# Designing a minibinder against a YbjN domain-containing protein

The target was a YbjN domain-containing protein from Acidithiobacillaceae.

Target sequence: MNHVEVVEKLFMELEWEAKMLPDYPVMTCALQVPNGTLDIFCHVHADRERILFYLRPQNLDITANKRLAVAEFVTRANYGLSLGNFELDMEDGEINFKTILQAPEAVLSTALLRPYLLLGVETINHYLPGLDKVLAGQETPAAAIKALETGTAVH

Starting binder sequence: MSEKSEEERARERIRRAVSIAKTAIRIYAIDPKKVTKETIKEWLEAMMGKVSEELVEKVARKLLGQ

Structure prediction before any mutation:
């Protein structure tokens, strides 16, 4: 199977409602998780043998006055992650969790690809409550991260 | 969960739509001046279901008209 076919098969196996965008190999999906709703974009760079997942929480308004606190929060969250990272656009407040798999077509499978999506979903869901508290001014970034990571195994 | 006002829901929908279209432009590395309202509508409907022409106009204005 080529990279696009493997991605299509993965979303079919998960039974998530997903749609390939017209004229470009990007699979899209909206997913409910315990701590919010995610927009998921899966971009297939077949010529680079690369698959990227962008996972974005819906409906966060990271205003300019909150971006430095959120930047600290995501920097602290990223430290120690074994797979993927948060990204924050300092110009408009957009936040993503991103994972990347580089693999030749000959070795690519849904089993290989699956953790790059599911661990990303688990990670963003885990951190969302802390991010919400920081945005609400209820906790410092450091305190919010410590609360989320206390007693919890590293991802 | 607190109940959201109708105005807040509308703002959230616009924000999400703008974010979806921005992501599609970034992924495609397309000159924003070459993107049409029909293309924006297709991107939005892939994620959001049916979208109004008013929403498409707002997204286009935010990303293409300025």
């Amino acid at each position: 199977m080529n990279h696009v076919e493997v991605v299509e098969k993965l979303f079919m196996e998960l039974e998530w409602e997903a749609k390939m965008l017209p004229d470009y190999p990007v699979m899209t999906c909206a997913l409910q998780v315990p701590n919010g709703t995610l927009d998921i974009f899966c971009h297939v760079h077949a010529d680079r043998e690369r698959i990227l997942f962008y996972l974005r929480p819906q409906n966060l308004d990271i205003t300019a006055n909150k971006r430095l606190a959120v930047a600290e929060f995501v920097t602290r969250a990223n430290y120690g992650l074994s797979l993927g990272n948060f990204e924050l656009d300092m110009e408009d407040g957009e936040i993503n969790f991103k994972t990347i798999l580089q693999a030749p077509e000959a070795v690519l499978s849904t089993a290989l690809l699956r953790p790059y999506l599911l661990l990303g979903v688990e990670t963003i869901n885990h951190y969302l409550p802390g991010l919400d508290k920081v945005l609400a001014g209820q906790e410092t970034p450091a305190a919010a991260i410590k609360a989320l990571e206390t007693g919890t195994a590293v991802h | 969960m607190s109940e959201k006002s109708e105005e807040e829901r509308a703002r959230e929908r616009i924000r999400r739509a703008v974010s979806i279209a921005k992501t599609a432009i970034r992924i495609y590395a397309i000159d924003p001046k070459k993107v049409t309202k029909e293309t924006i509508k297709e991107w939005l409907e892939a994620m959001m279901g049916k979208v109004s022409e008013e929403l498409v106009e707002k997204v286009a204005r935010k990303l293409l008209g300025q």

All structures, and all verdicts on whether binding rose, fell or held steady, came from computation rather than measurement.

## The polar contacts

Step 1 changed the binder's arginine 15 to lysine and arginine 26 to lysine, both in helix 1. Arg15 had formed a salt bridge with the target's Asp61, while Arg26 only grazed the target's Tyr54, Glu94 and Asn96. The variant was predicted to bind worse than its parent, the best design so far, and was set aside. It could not be placed reliably on the target. Lysine keeps the charge but has less reach and fewer hydrogen-bond donors than arginine, which may have mattered at either position.

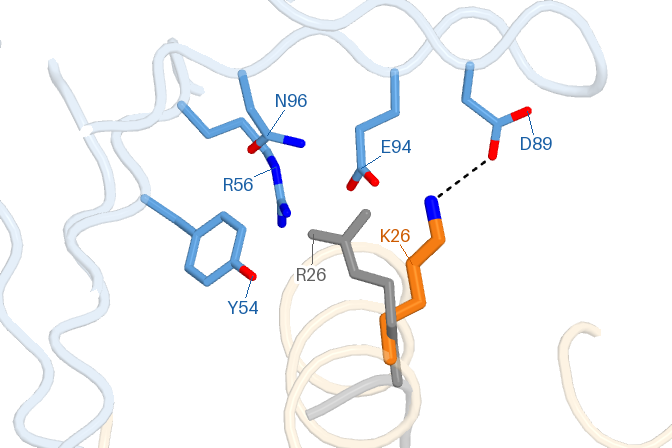
Arginine 26 to lysine near the target's Tyr54, Glu94 and Asn96, with the old side chain in gray, the new one in orange and target residues in blue. Only one of the repeated predictions is pictured each time, with dashes for its possible hydrogen bonds; only those that persist from model to model count as bonds in the text.

In step 2, glutamate 42 to glutamine altered a helix 2 residue that lay against the target's Pro22. Predicted binding was essentially unchanged, and the parent was retained. Glutamine made the same contact, suggesting that the negative charge contributed little beside this proline.

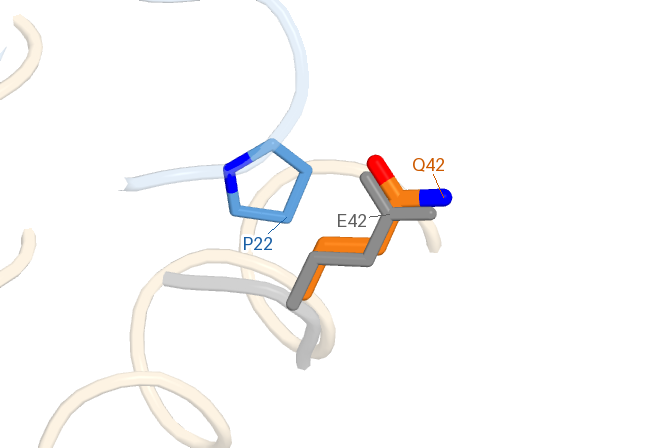
Glutamate 42 to glutamine beside the target's Pro22.

Step 3 combined arginine 15 to phenylalanine with lysine 22 to tyrosine. Both original residues faced acidic target groups: Arg15 paired with Asp61, and Lys22 with Asp89, Asp92 and Glu94. The predicted effect was strongly negative, and both substitutions were dropped. No dependable binding arrangement emerged, plausibly because uncharged rings could not replace these salt bridges.

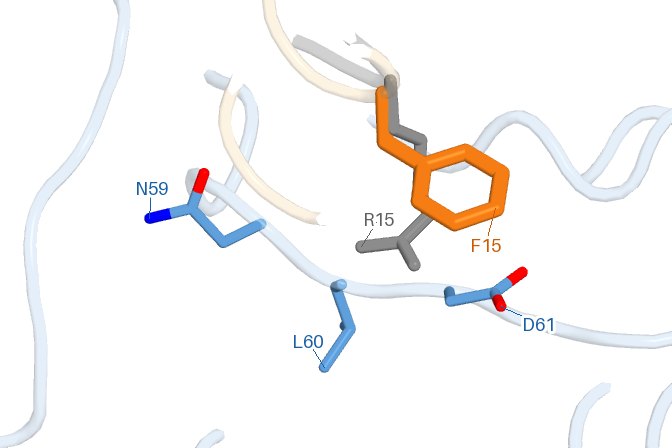
Arginine 15 to phenylalanine beside the target's Asn59, Leu60 and Asp61.

Step 4 introduced arginine 16 to tyrosine, lysine 22 to serine and arginine 26 to leucine. The binder's Arg16 had bridged to the target's Asp39 and rested on its Gln58, Lys22 had engaged the acidic cluster, and Arg26 had been marginal. This design was predicted to bind far more weakly and was discarded. Its position on the target was uncertain. The loss of positive charge opposite an acidic surface was a likely cause, though the substitutions could not be separated here.

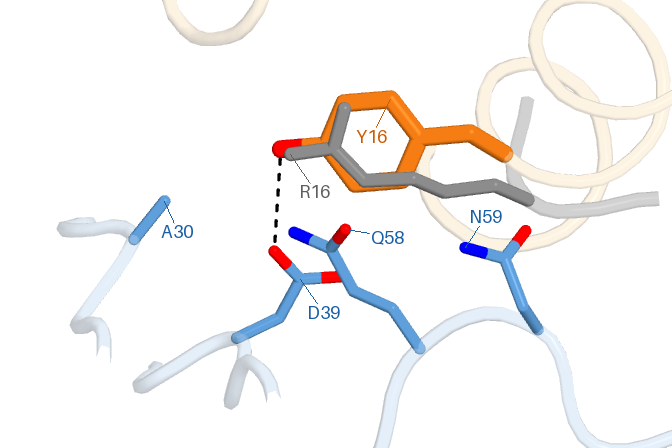
Arginine 16 to tyrosine near the target's Asp39, Gln58 and Asn59.

Step 5 made arginine 16 to tyrosine alone, at the residue that touched the target's Asp39 and Gln58. The variant was predicted to bind much worse, again without a reliable placement, so the parent stood. This substitution was thus enough to produce a loss like that of step 4. A rigid, neutral ring probably suited this polar site poorly, whereas a flexible arginine could reach the aspartate.

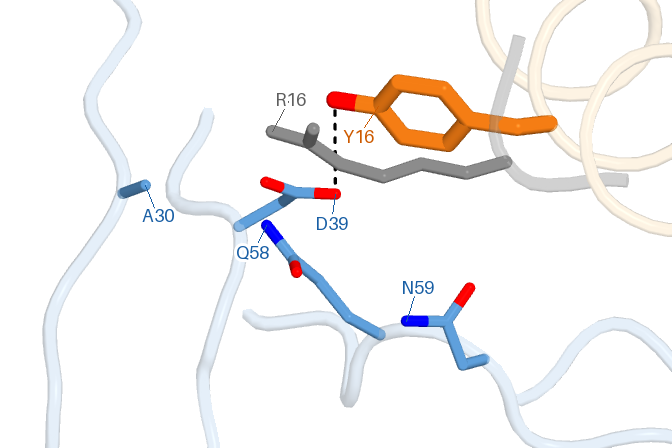
Arginine 16 to tyrosine, with the target's Ala30, Asp39, Gln58 and Asn59.

## Helix 1 across the target's strands and loops

Step 6 paired glutamate 12 to leucine with threonine 23 to leucine. Glu12 had lain against the target's Asn59, and Thr23 had touched the target's Phe41 while hydrogen bonding to its Arg56. The design was predicted to bind more tightly and became the parent. Leu12 kept the Asn59 contact, and Leu23 gave up the hydrogen bond but reached Tyr54 as well as Phe41. The salt bridges also shifted: the binder's Arg11 took over the target's Asp61 from Arg15, which replaced Lys22 at the target's Glu94. Better nonpolar packing on the aromatic rings could explain the gain, as could removing a negative charge near acidic residues.

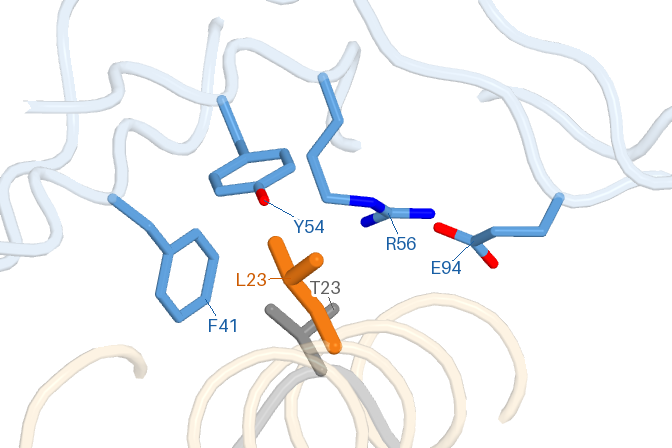
Threonine 23 to leucine among the target's Phe41, Tyr54, Arg56 and Glu94.

Step 7 brought together arginine 16 to phenylalanine, lysine 22 to arginine and isoleucine 30 to valine. On the target, Arg16 had contacted Asp39 and Gln58, Lys22 had paired with Asp89 and Asp92, and Ile30, in a binder loop, had brushed Tyr24. The predicted effect was large and negative, and nothing was carried forward. The binder had no well-defined placement. By analogy with step 5, the ring at position 16 was the main suspect, although the two conservative substitutions were not tested separately.

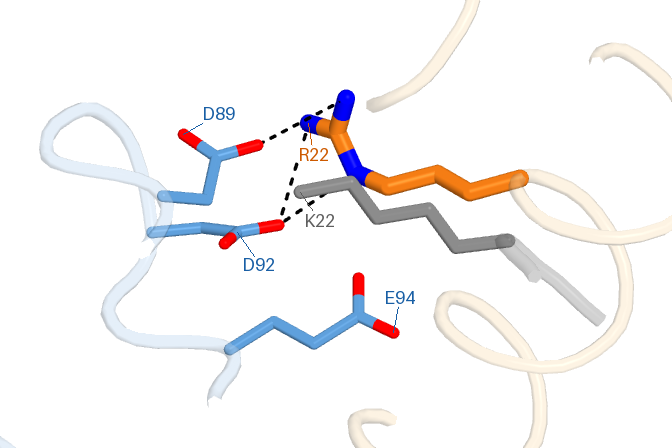
Lysine 22 to arginine facing the target's Asp89, Asp92 and Glu94.

## Helix 2 and the end of helix 1

In step 8, glutamate 42 to glutamine accompanied methionine 47 to histidine. Glu42 now only skimmed the target's Pro22, while Met47 lay across the target's Thr28, Asp39 and Phe41. The variant was predicted to bind more weakly and was not kept. Gln42 made no lasting contact, and His47 hydrogen bonded to Thr28 and Asp39 but left Phe41. Because the glutamine had been neutral in step 2, histidine was the likelier cause. Its hydrogen bonds apparently did not repay the loss of methionine's flexible, nonpolar packing.

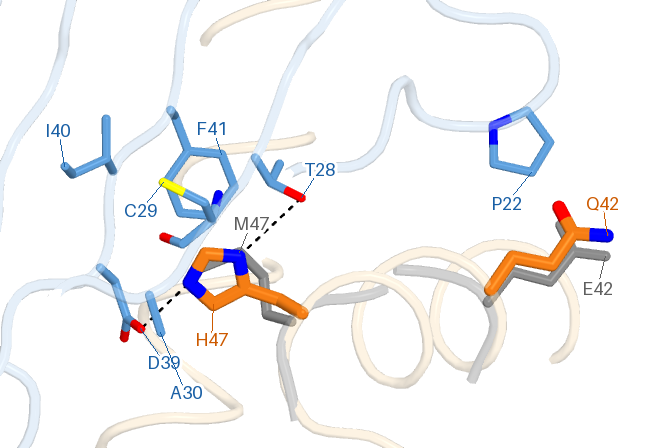
Methionine 47 to histidine and glutamate 42 to glutamine, with the target's Pro22, Thr28, Asp39 and Phe41.

Step 9 combined arginine 16 to tyrosine, alanine 46 to threonine and methionine 47 to histidine. Arg16 and Met47 had both touched the target's Asp39, and Ala46 had made glancing contact with its Lys19, Leu21 and Thr28. This design was predicted to bind far worse and was dropped. No trustworthy complex was obtained. The tyrosine and histidine had each appeared in weaker designs already, so the result said little about threonine.

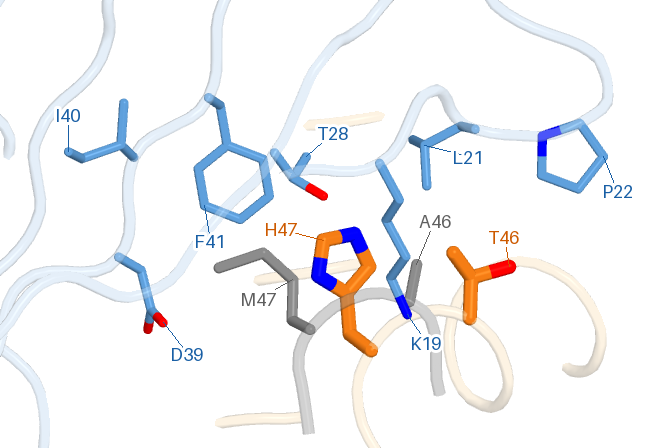
Methionine 47 to histidine and alanine 46 to threonine near the target's Lys19, Leu21, Thr28 and Phe41.

Step 10 made tyrosine 28 to leucine, glutamate 42 to glutamine and alanine 46 to threonine. Tyr28, late in helix 1, had rested on the target's Tyr24 and Val26, while the other two residues had met the target only lightly. The predicted effect was positive, and all three substitutions passed into the new parent. Leu28 added the target's His43 to the existing contacts, Thr46 settled against its Lys19 and Leu21, and Gln42 stayed peripheral. The binder's Trp43 also came to lie on Leu21. A closer fit around this target loop probably helped, but no single substitution could be credited.

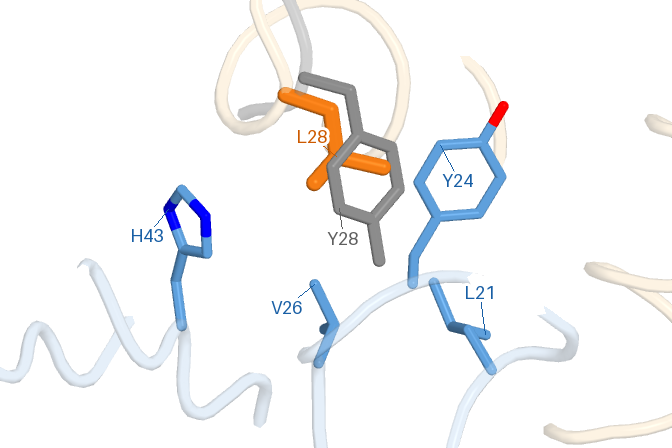
Tyrosine 28 to leucine among the target's Leu21, Tyr24, Val26 and His43.

## The rim and the aromatic center

Step 11 changed the binder's leucine 12 to valine where it touched the target's Asn59. The variant was predicted to bind about as well as the parent, which remained in place. Valine preserved the contact, and the target's Asp61 switched partners from Arg11 to Arg15. The exact shape of the aliphatic side chain seemed unimportant here.

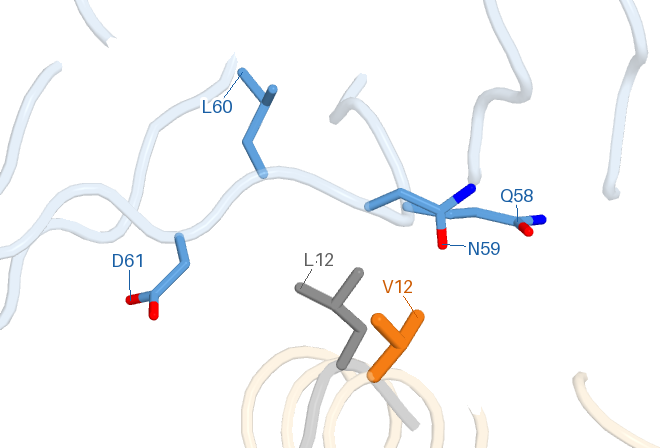
Leucine 12 to valine beside the target's Gln58, Asn59, Leu60 and Asp61.

In step 12, threonine 46 to tyrosine replaced the binder residue lying on the target's Lys19 and Leu21. The design was predicted to bind much more weakly, so threonine stayed. Tyrosine kept both contacts and reached the target's Pro22 too, so the contacts alone did not explain the loss. The ring may have been too bulky to sit comfortably against this loop.

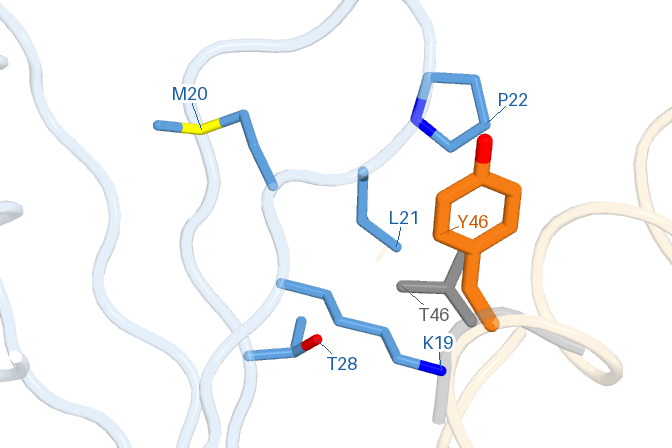
Threonine 46 to tyrosine beside the target's Lys19, Leu21 and Pro22.

Step 13 changed alanine 24 to leucine in helix 1, where the small methyl group had scarcely reached the target's Leu21. The variant was predicted to bind better and became the parent. Leu24 pressed against both Leu21 and Phe41 of the target, and farther along the helix Arg15 regained its salt bridge to the target's Asp61. The gain belonged to this one substitution, which most likely filled an underpacked hydrophobic space.

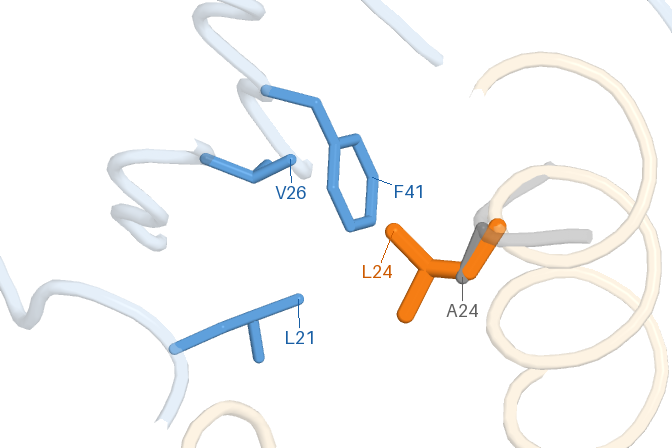
Alanine 24 to leucine among the target's Leu21, Val26 and Phe41.

## The charged and nonpolar stretches of helix 1

Step 14 combined arginine 15 to lysine, arginine 16 to isoleucine and leucine 24 to alanine. On the target, Arg15 had bridged to Asp61 and Glu94 and hydrogen bonded to the Leu60 backbone, Arg16 had paired with Asp39, and Leu24 had covered Leu21 and Phe41. The predicted effect was strongly negative, and the parent was retained. Lys15 kept only the Glu94 bridge among those polar bonds, Ile16 touched just Gln58, and Ala24 lost steady contact. Weaker electrostatics probably compounded the reversal of step 13.

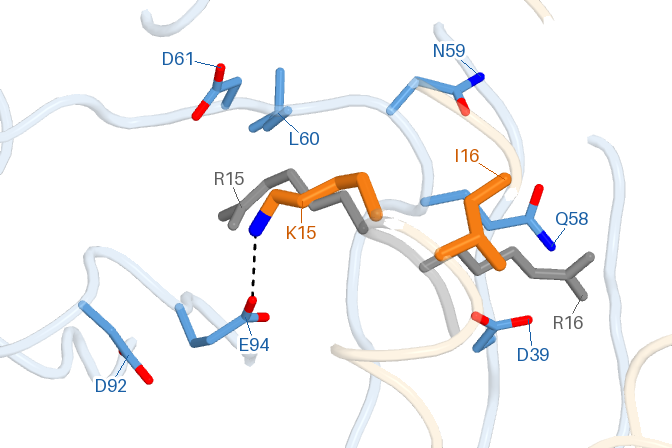
Arginine 15 to lysine and arginine 16 to isoleucine near the target's Asp39, Gln58, Asp61 and Glu94.

Step 15 introduced arginine 11 to phenylalanine, isoleucine 20 to arginine and leucine 28 to phenylalanine. The original residues had met, respectively, the target's Asp61, its Phe41, and its Tyr24, Val26 and His43. The design was predicted to bind far worse and was discarded. Its placement was unreliable, leaving no contacts to interpret. Putting a charge into the hydrophobic center was a plausible cause, but so were the lost salt bridge and the larger residue at position 28.

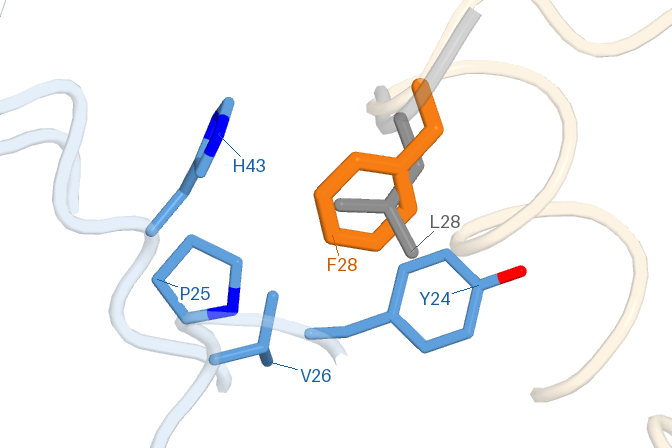
Leucine 28 to phenylalanine near the target's Tyr24, Val26 and His43.

In step 16, leucine 23 to tryptophan replaced a binder residue seated on the target's Phe41, Tyr54 and Arg56. The variant was predicted to bind more weakly, and leucine was kept. Tryptophan touched the same residues, but other contacts slipped, including the binder's Lys22 with the target's Asp92 and the binder's Ile27 with the target's His43. The large indole may have displaced its neighbors.

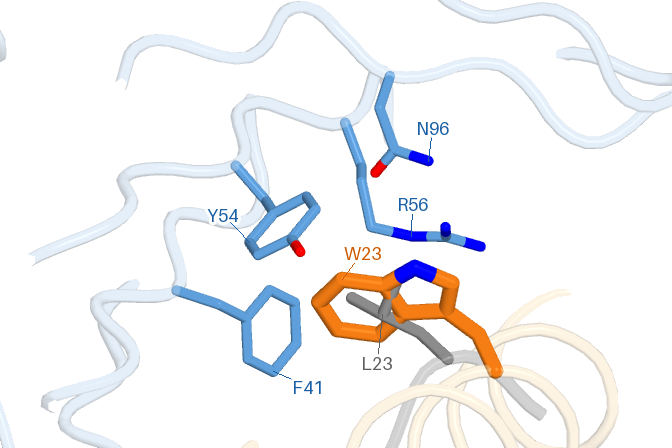
Leucine 23 to tryptophan against the target's Phe41, Tyr54 and Arg56.

Step 17 made arginine 15 to alanine and leucine 24 to alanine. Arg15 had bonded to the target's Leu60, Asp61 and Glu94, and Leu24 had contacted its Leu21 and Phe41. This design was predicted to bind worse and was set aside. Ala15 still touched Asp61 but formed no polar bonds, and Ala24 only grazed Leu21. Undoing step 13 could account for the loss, so the cost of removing Arg15 remained unclear. The decline was milder than in step 14, consistent with a contribution from Arg16, which was preserved here.

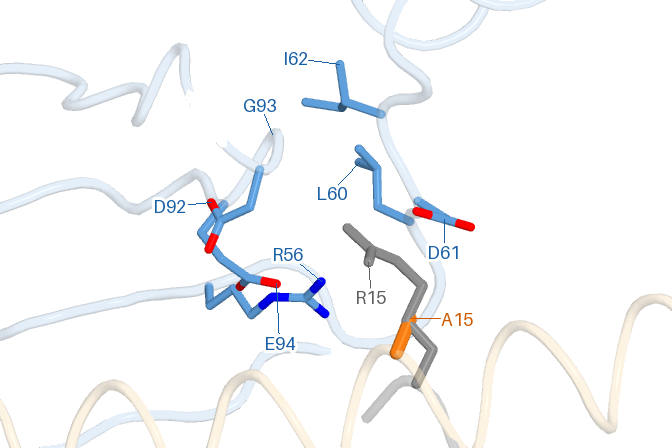
Arginine 15 to alanine near the target's Leu60, Asp61 and Glu94.

Step 18 paired arginine 15 to tyrosine with arginine 16 to glutamate. Arg15 had formed salt bridges with the target's Asp61 and Glu94, and Arg16 with its Asp39. The predicted effect was negative, and the parent stood. Tyr15 kept the hydrogen bond to the Leu60 backbone but lost the salt bridges. Glu16 sat close to the like-charged Asp39, yet paired with the target's Arg56 and hydrogen bonded to its Asn59 backbone. These new partners may have softened the loss, which was smaller than in the designs with a ring at position 16.

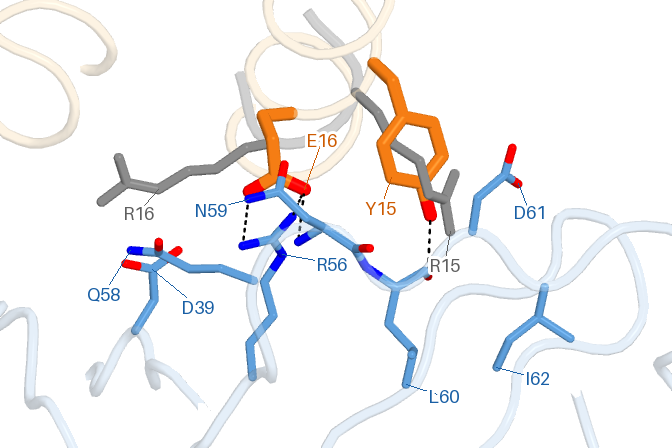
Arginine 15 to tyrosine and arginine 16 to glutamate among the target's Asp39, Arg56, Asn59 and Asp61.

## The interface as a whole

The best design came from step 13 and differed from the start by Leu12, Leu23, Leu24, Leu28, Gln42 and Thr46. It was predicted to bind far better than the starting binder, and its interface was modelled with confidence.

Final binder sequence: MSEKSEEERARLRIRRAVSIAKLLIRILAIDPKKVTKETIKQWLETMMGKVSEELVEKVARKLLGQ

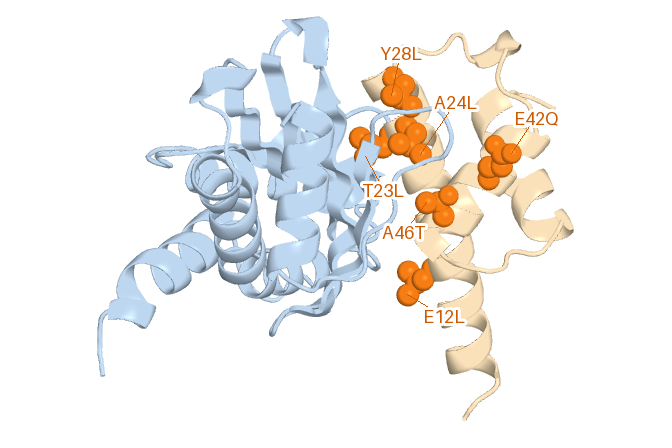
The final complex, with the target in pale blue, the binder in pale orange and side chains that differ from the start as orange spheres.

The predictions favored a hydrophobic center of medium-sized side chains. The binder's Ile20, Leu23, Leu24 and Met47 surrounded the target's Phe41, while Ile27, Leu28, Ile30 and Trp43 extended the packing over the target's Leu21, Tyr24, Val26, His43 and Tyr54. Leucine in place of alanine at binder position 24 was the only gain shown in isolation.

Beside this center, the predictions favored positive charges facing the target's acidic residues. The clearest case was the binder's Arg16 opposite Asp39, since every design that replaced it fared worse. The binder's Arg11 and Arg15 at Asp61, Lys22 at Asp92 and Arg26 at Glu87 completed the pattern, though none was tested alone. Binder position 12 accepted leucine or valine, and position 42 glutamate or glutamine.

The predictions argued against aromatic rings at binder positions 16, 23 and 46 and, less directly, against histidine at 47 or a charge at 20. They favored filling the space around the target's Leu21 and Phe41 without crowding it, while keeping the neighboring salt bridges intact.